# Mutations in a minibinder against a Providencia helix-turn-helix regulator

The starting design is an 89-residue minibinder that lays two helices against a helix-turn-helix transcriptional regulator from Providencia.

Target sequence: MLEKEIIKKEITQRNKNLGEYIKIIRVKNKISTHEMAINLDITESHYIEYEHGGTSIYADHLITISKIFNININVFLNVYMKN

Starting design: SKAVRKIRKIISIFANIAISLIKKNGDKELIAFFLDNMVYYGNHPDPLIRQQAYKSLRKAMRIVPSLRKSIQKIIASLEEKYGPIPDND

Folding the sequences together gives this model.
Amino acid sequence: MLEKEIIKKEITQRNKNLGEYIKIIRVKNKISTHEMAINLDITESHYIEYEHGGTSIYADHLITISKIFNININVFLNVYMKN
Amino acid sequence: SKAVRKIRKIISIFANIAISLIKKNGDKELIAFFLDNMVYYGNHPDPLIRQQAYKSLRKAMRIVPSLRKSIQKIIASLEEKYGPIPDND
């Protein structure tokens, strides 16, 4: 139980690391959260949750983001692994 | 369908890259990220998408033997829910 809470906190932080990186790239490219949601075929609220690290990004959405920004998915997974 | 085949291919590509990185460094959080995704697709309404998640889990077990216990628990849970999962194709 306590160990699971620590693992959840670390996973949440890793989701935040990835989401923050994606946000930085999106802002640099001047693309709105609305446009990203359209490109992923999800709600804007769901997309914003990805940027805030509220949930793990599903692989089909992560690959679509990778194509939008022409960034290898390896880069995203390495960002996820940083502390 | 074409959409199903696309999703199956995406799962395969994601899994191969994630497994390779996990094998290299054993990052516990990347393992959890990978397994969360496989559980998500393993509970997909479409049985062919579930099958692809199962194939990816089995591959992870072969390549990263330390994941065997965790993955066997996931597969057992999925098979309890959906019955035996075909592992070829």

Residues belong to the binder unless labelled as the target's. On helix 1, I10 rests on target A59, D60 and I63, F14 on target A59, and L21 on target L77 and M81. On helix 2, F33 sits among target S56, L62, L77 and Y80, while N37 and Y41 hydrogen-bond to the target backbone between I57 and D60. Loop residue D27 and nearby E29 form salt bridges with target R14.

All structures here are predictions, and every change in binding is a computational estimate rather than a measurement. Each mutant is made from, and compared with, the working design, meaning the best one so far.

## I17A

This mutant is a far better predicted binder and becomes the working design. On helix 1, I17 only grazes target I73, N74 and L77, whereas alanine settles against target I73. I13 and F14 both gain contact with target I63, although I10 leaves target A59 and A32 leaves target I11. The smaller side chain probably lets helix 1 seat more snugly on this hydrophobic surface.

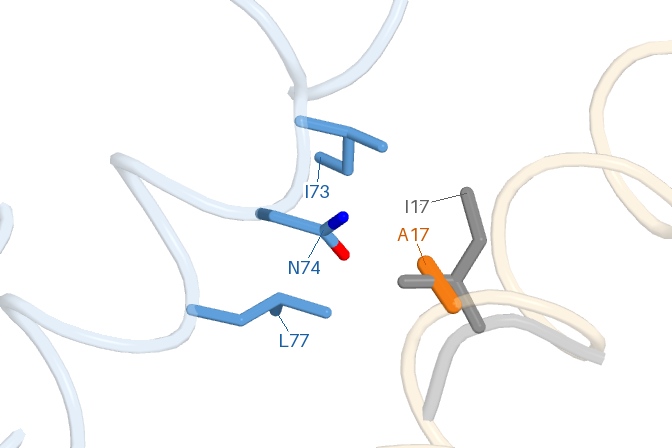
I17A beside target I73, N74 and L77, with the old side chain gray, the new one orange and target residues blue. Throughout, dashed lines are the polar contacts of just the one model drawn; the text goes by what most predictions agree on, which may be fewer bonds.

## F14Y, L30Y and Y40M

Together these mutations are predicted to weaken binding greatly. In the working design, F14 lies on target A59 and I63, L30 on target M81, and Y40 on target Y58. The mutant cannot be placed reliably on the target, so there are no new contacts to explain the loss.

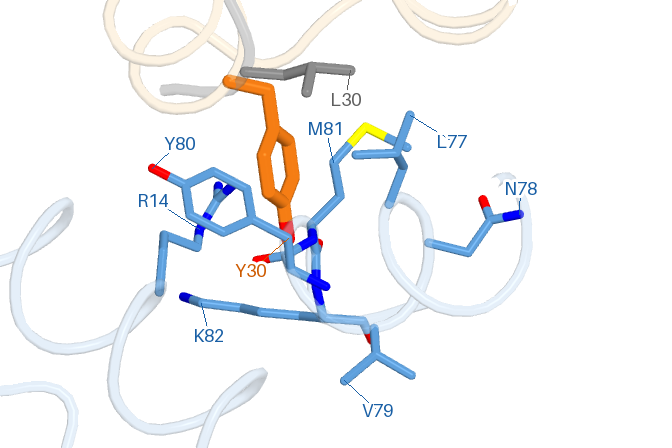
L30Y laid onto the earlier design's pose, near target R14, L77, Y80 and M81.

## I10T, I13L and A17F

The mutant underperforms in silico. T10 and L13 keep the target contacts of the isoleucines they replace, and F17 touches target N74 as well as I73, but F14 loses target I63. Restoring bulk at position 17 may undo the fit that alanine allows, though the other two mutations could contribute.

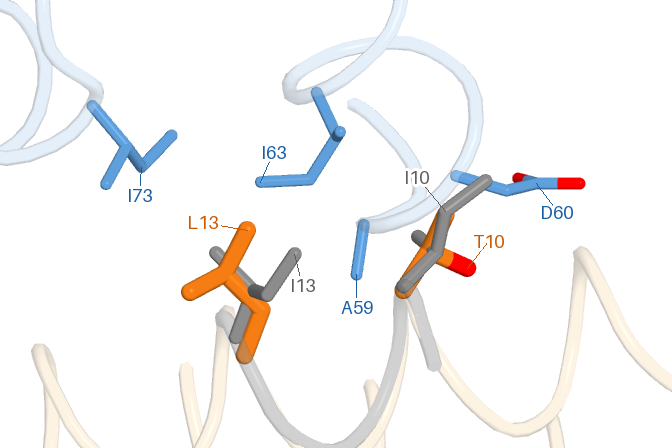
I10T and I13L with target A59, D60, I63 and I73.

## Y41Q

Glutamine here is predicted to be highly damaging. Y41 leans on target A59 and hydrogen-bonds to both the backbone and the side chain of target D60. Q41 merely brushes that aspartate, and A17 loses target I73. Although an amide can form hydrogen bonds, it seems to lack the reach and packing surface of the tyrosine.

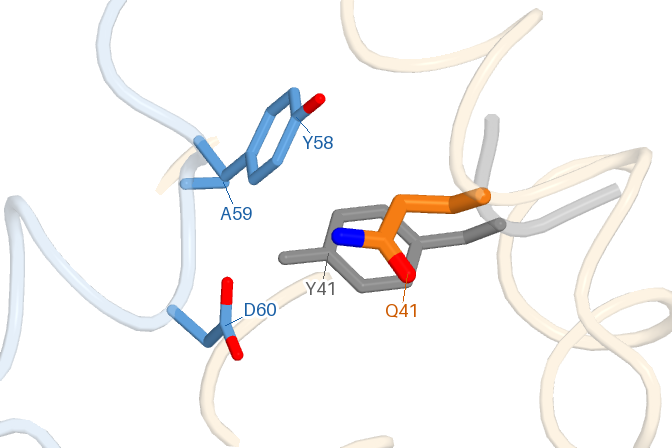
Y41Q with target Y58, A59 and D60.

## F14V

F14V gives a much poorer predicted binder. The phenyl ring covers target A59 and I63, and with valine in its place no dependable binding pose emerges. A short, branched side chain plausibly leaves this hydrophobic patch underfilled.

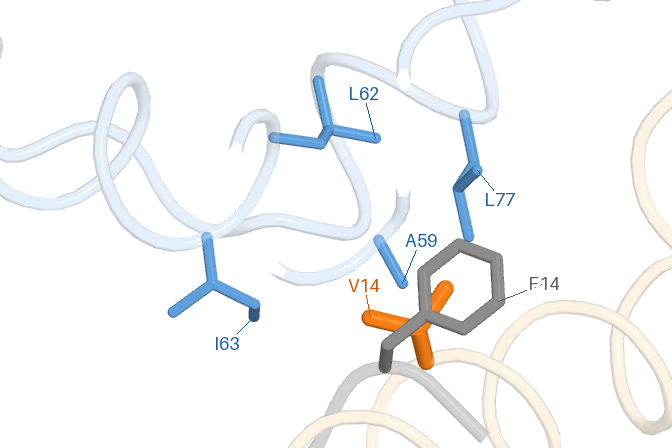
F14V among target A59, L62, I63 and L77.

## L30M and F33L

This pair underperforms by a wide margin in silico. M30 keeps target M81 and adds target L77 and Y80, but L33 retains only target Y80, giving up S56 and L62. Helix 1 contacts shift too, with F14 trading target I63 for I73. Losing the large ring at position 33 is a likely cost, though it cannot be separated from L30M.

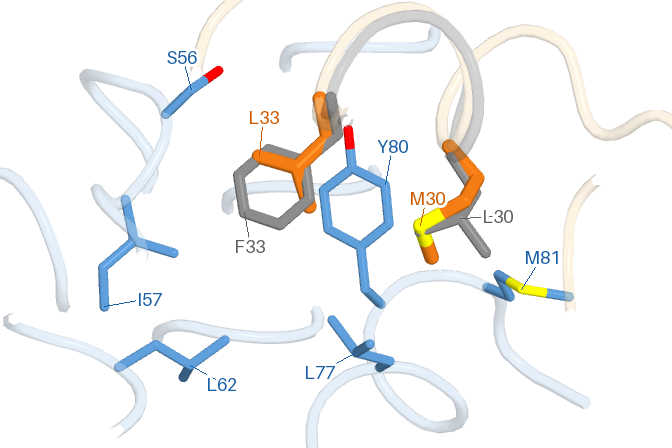
F33L and L30M with target S56, L62, L77, Y80 and M81.

## I10N, F14D and A32L

Predicted binding is far weaker, and the binder adopts a different pose. N10 moves to target Y58, D14 hydrogen-bonds to the backbone of target A59, and L32 meets target R14 and M81. Neither position 10 nor 14 still touches target I63, suggesting that polar side chains are poor substitutes on this hydrophobic face.

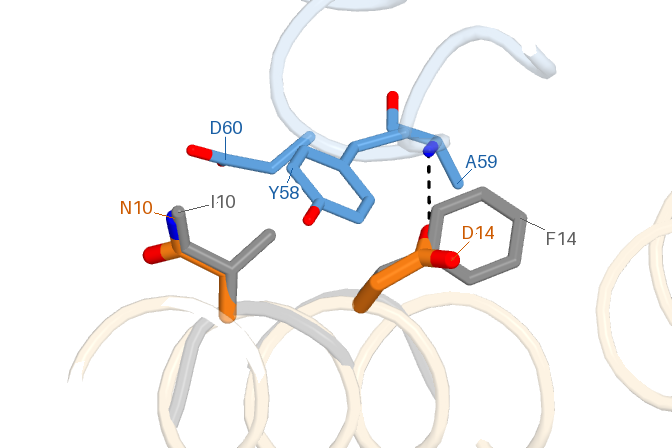
F14D and I10N near target Y58, A59 and D60, with the old binder laid onto the new pose.

## L21Q

The mutation is predicted to be tolerated, with about the same binding, and is not carried forward. Glutamine keeps the contact with target M81 and swaps packing against target L77 for a hydrogen bond to target N74, while A17 loses target I73. The polar gain may roughly offset the lost packing.

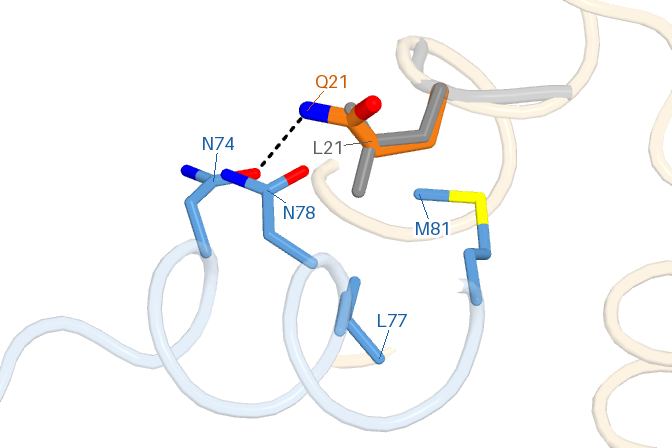
L21Q with target N74, L77, N78 and M81.

## I10V and F33H

The result is a far poorer predicted binder. V10 keeps target D60 and I63 and adds A59, but H33 holds only target Y80, as L33 does. F14 and A17 also lose target I63 and I73, respectively. The smaller, more polar histidine may be unable to reach target L62, although I10V could share the blame.

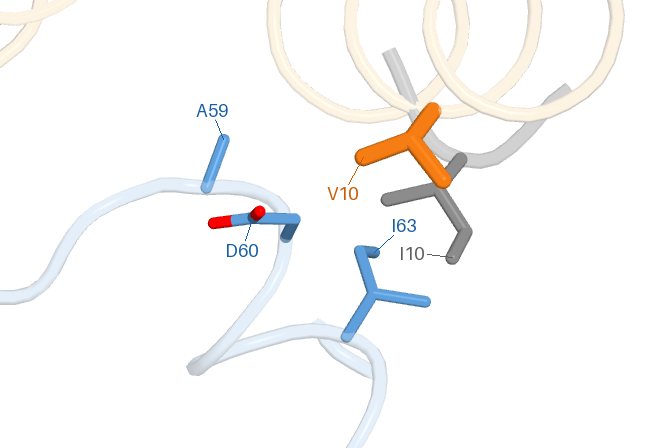
I10V with target A59, D60 and I63.

## L30Y

On its own, L30Y is predicted to weaken binding sharply. Tyrosine touches more of the target than leucine does, adding L77 and Y80 to M81. Elsewhere, however, F14 loses target I63, A17 loses target I73 and D27 loses target M81. The bulky ring appears to gain local contact at the expense of the wider fit.

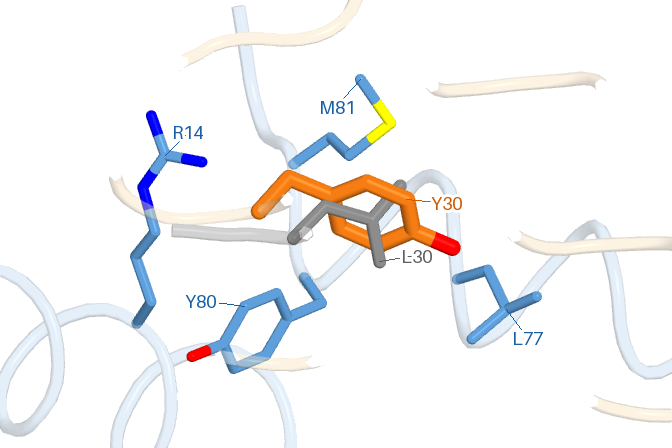
L30Y with target R14, L77, Y80 and M81.

## F14V and Y40L

This mutant falls far behind the working design in silico. It replaces the rings that rest on target A59, I63 and Y58, and its placement on the target is uncertain. Since F14V alone does much the same, the result says little about leucine at position 40.

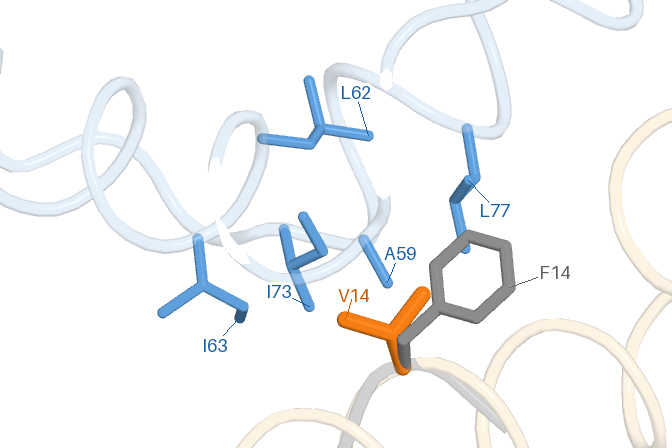
F14V with target A59, L62, I63, I73 and L77.

## Y40R

Predicted binding is essentially unchanged, and the working design keeps Y40. Arginine still lies along target Y58 and adds a salt bridge to target D60, while A17 loses target I73. An aromatic ring seems dispensable here, and the new charge pair brings no net benefit.

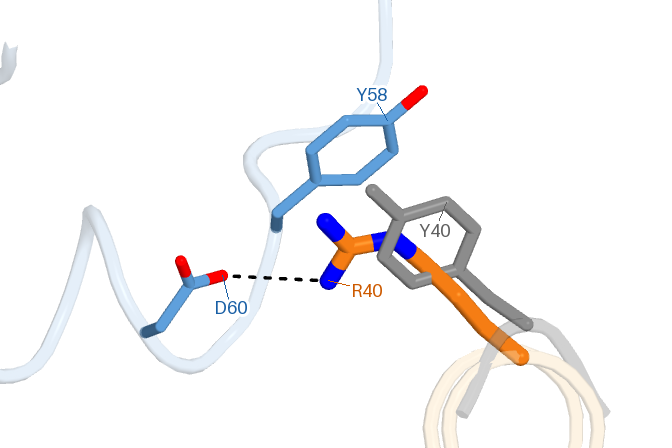
Y40R with target Y58 and D60.

## I13T, A18E and D27E

The combination is predicted to be severely damaging. T13 lets go of target I63, E27 loses the salt bridge to target R14, and E18, like alanine before it, hardly reaches target L77. F14, A17 and F33 each shed a hydrophobic contact as well. This widespread loosening may explain the result, but it cannot be assigned to one mutation.

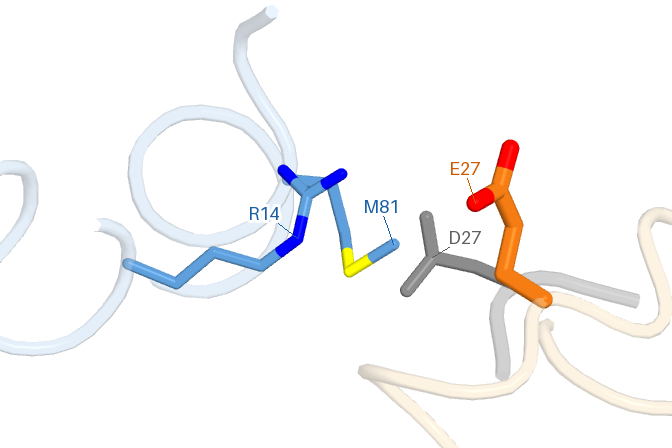
D27E with target R14 and M81.

## Y41N

Y41N underperforms in silico. Asparagine makes no lasting contact with the target, so the packing on target A59 and the hydrogen bonds to target D60 disappear. This again points to a need for tyrosine's reach, though the contacts do not explain why the loss is milder than with glutamine.

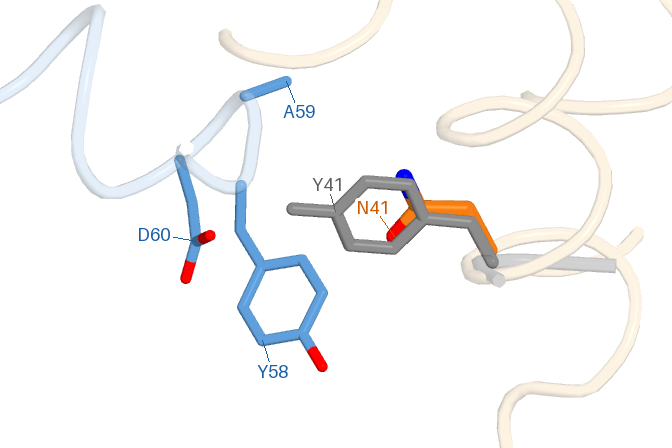
Y41N with target Y58, A59 and D60.

## I10L and D27N

These mutations are predicted to strengthen binding, and both enter the working design. L10 sits on target D60 and I63 just as isoleucine does. N27 stays against target M81 but gives up the salt bridge to target R14, which therefore seems unnecessary. The contacts reveal neither the source of the gain nor which mutation supplies it.

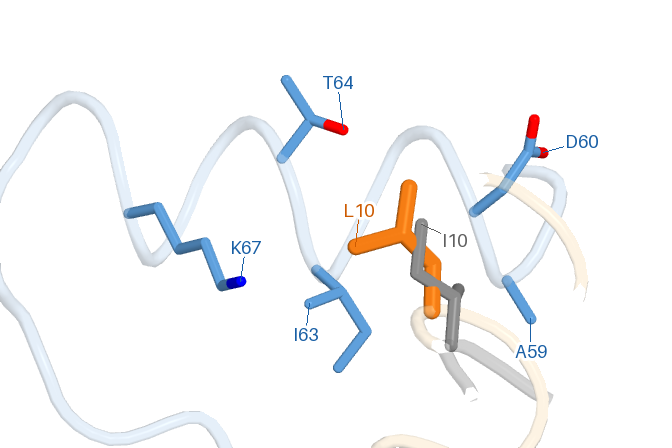
I10L with target A59, D60, I63, T64 and K67.

## F14V, F33Y and N37H

This mutant is a much poorer predicted binder, with no trustworthy pose. It alters the side chains that cover target A59, I63, L62 and Y80, including N37, which hydrogen-bonds to the target backbone. F14V could account for the loss by itself, so the other two mutations cannot be judged here.

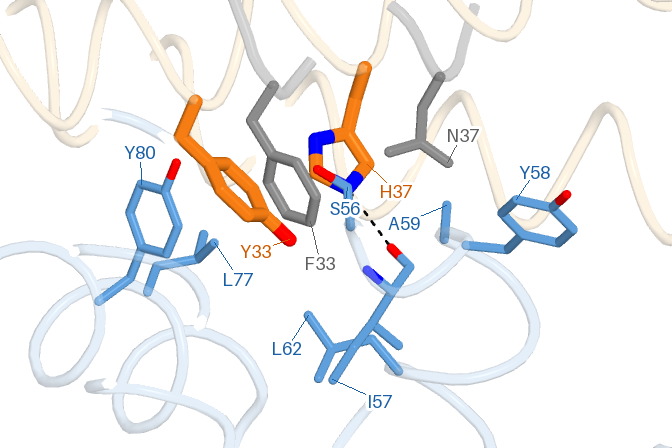
F33Y and N37H with target I57, Y58, A59, L62 and Y80.

## L21I and N37Q

The pair performs about as well as the working design in silico and is not kept. I21 adds target N74 to its contacts. Q37 preserves the hydrogen bond to the backbone of target A59, adds one to that of target I57 and touches target Y58, while A17 loses target I73. Both conservative replacements seem to fit, at least together.

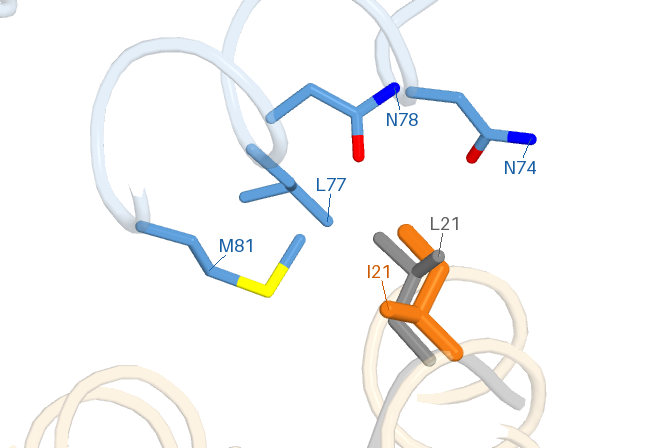
L21I with target N74, L77, N78 and M81.

## I7V, E29W and F33Y

This mutant outperforms the working design in silico and replaces it. E29 pairs with target R14 but also sits near the like charge of target E10. Tryptophan removes both charge interactions and spreads across target I7, E10, I11 and R14. Y33 keeps target L62 and Y80 while gaining packing and a backbone hydrogen bond at target I57. V7, like the isoleucine it replaces, only skims target D60, and A17 loses target I73. The gain probably comes from position 29, 33 or both, though neither mutation is tested alone.

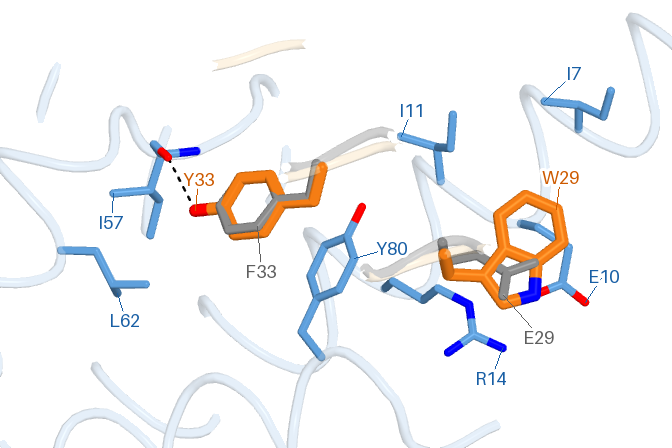
F33Y and E29W with target I7, E10, I11, R14, I57, L62 and Y80.

## A18Y and W29Q

Binding is predicted to weaken drastically, and the working design stands. The mutations remove the indole lying across target I7, E10, I11 and R14 and put a large ring where alanine scarcely meets target L77. Lost packing or new crowding could be responsible, but without a reliable pose both remain conjecture.

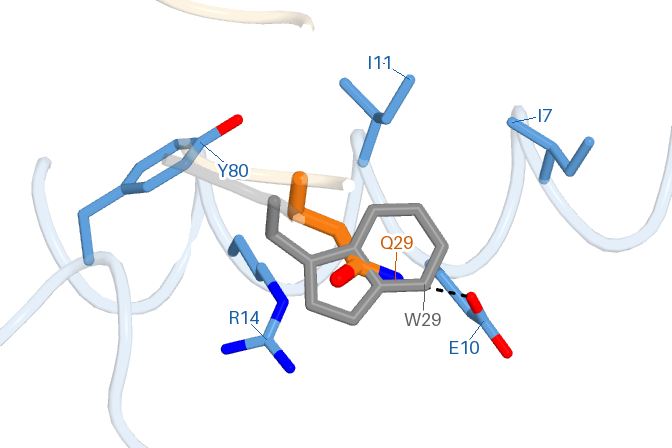
W29Q with target I7, E10, I11, R14 and Y80.

## I7V, I10L, I17A, D27N, E29W and F33Y together

The best design overall carries these six mutations. It is a far better predicted binder than the starting design, and its interface is modelled with confidence.

Final design: SKAVRKVRKLISIFANAAISLIKKNGNKWLIAYFLDNMVYYGNHPDPLIRQQAYKSLRKAMRIVPSLRKSIQKIIASLEEKYGPIPDND

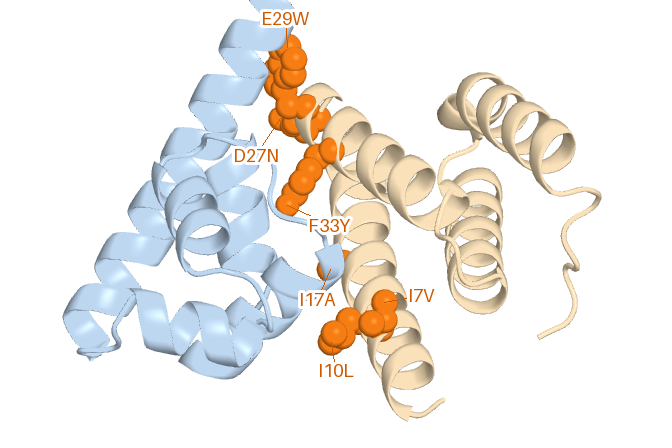
The whole final complex, with the target pale blue, the binder pale orange and side chains that differ from the start as orange spheres.

## What the target wants from a binder

On helix 1, the predictions favor a hydrophobic face over target A59 and I63, made of L10, I13 and especially the ring of F14, with a small alanine at position 17. On helix 2, they favor tyrosine at 41 to hydrogen-bond with target D60, an amide at 37 for the target backbone, and a large aromatic at 33 spanning target L62 and Y80. The best combination has tyrosine there, tryptophan at 29 across the target helix bearing I7 to R14, and leucine at 30 against target M81.

Position 21 accepts glutamine, position 40 accepts arginine, and the salt bridges to target R14 appear dispensable. The predictions argue against shrinking F14, replacing Y41 with an amide or putting tyrosine at 30. From combined mutations, they also disfavor bulk at 17, smaller side chains at 33 and polar residues facing target I63. Added contacts at one position are not enough by themselves: the predictions favor side chains that let both helices stay seated.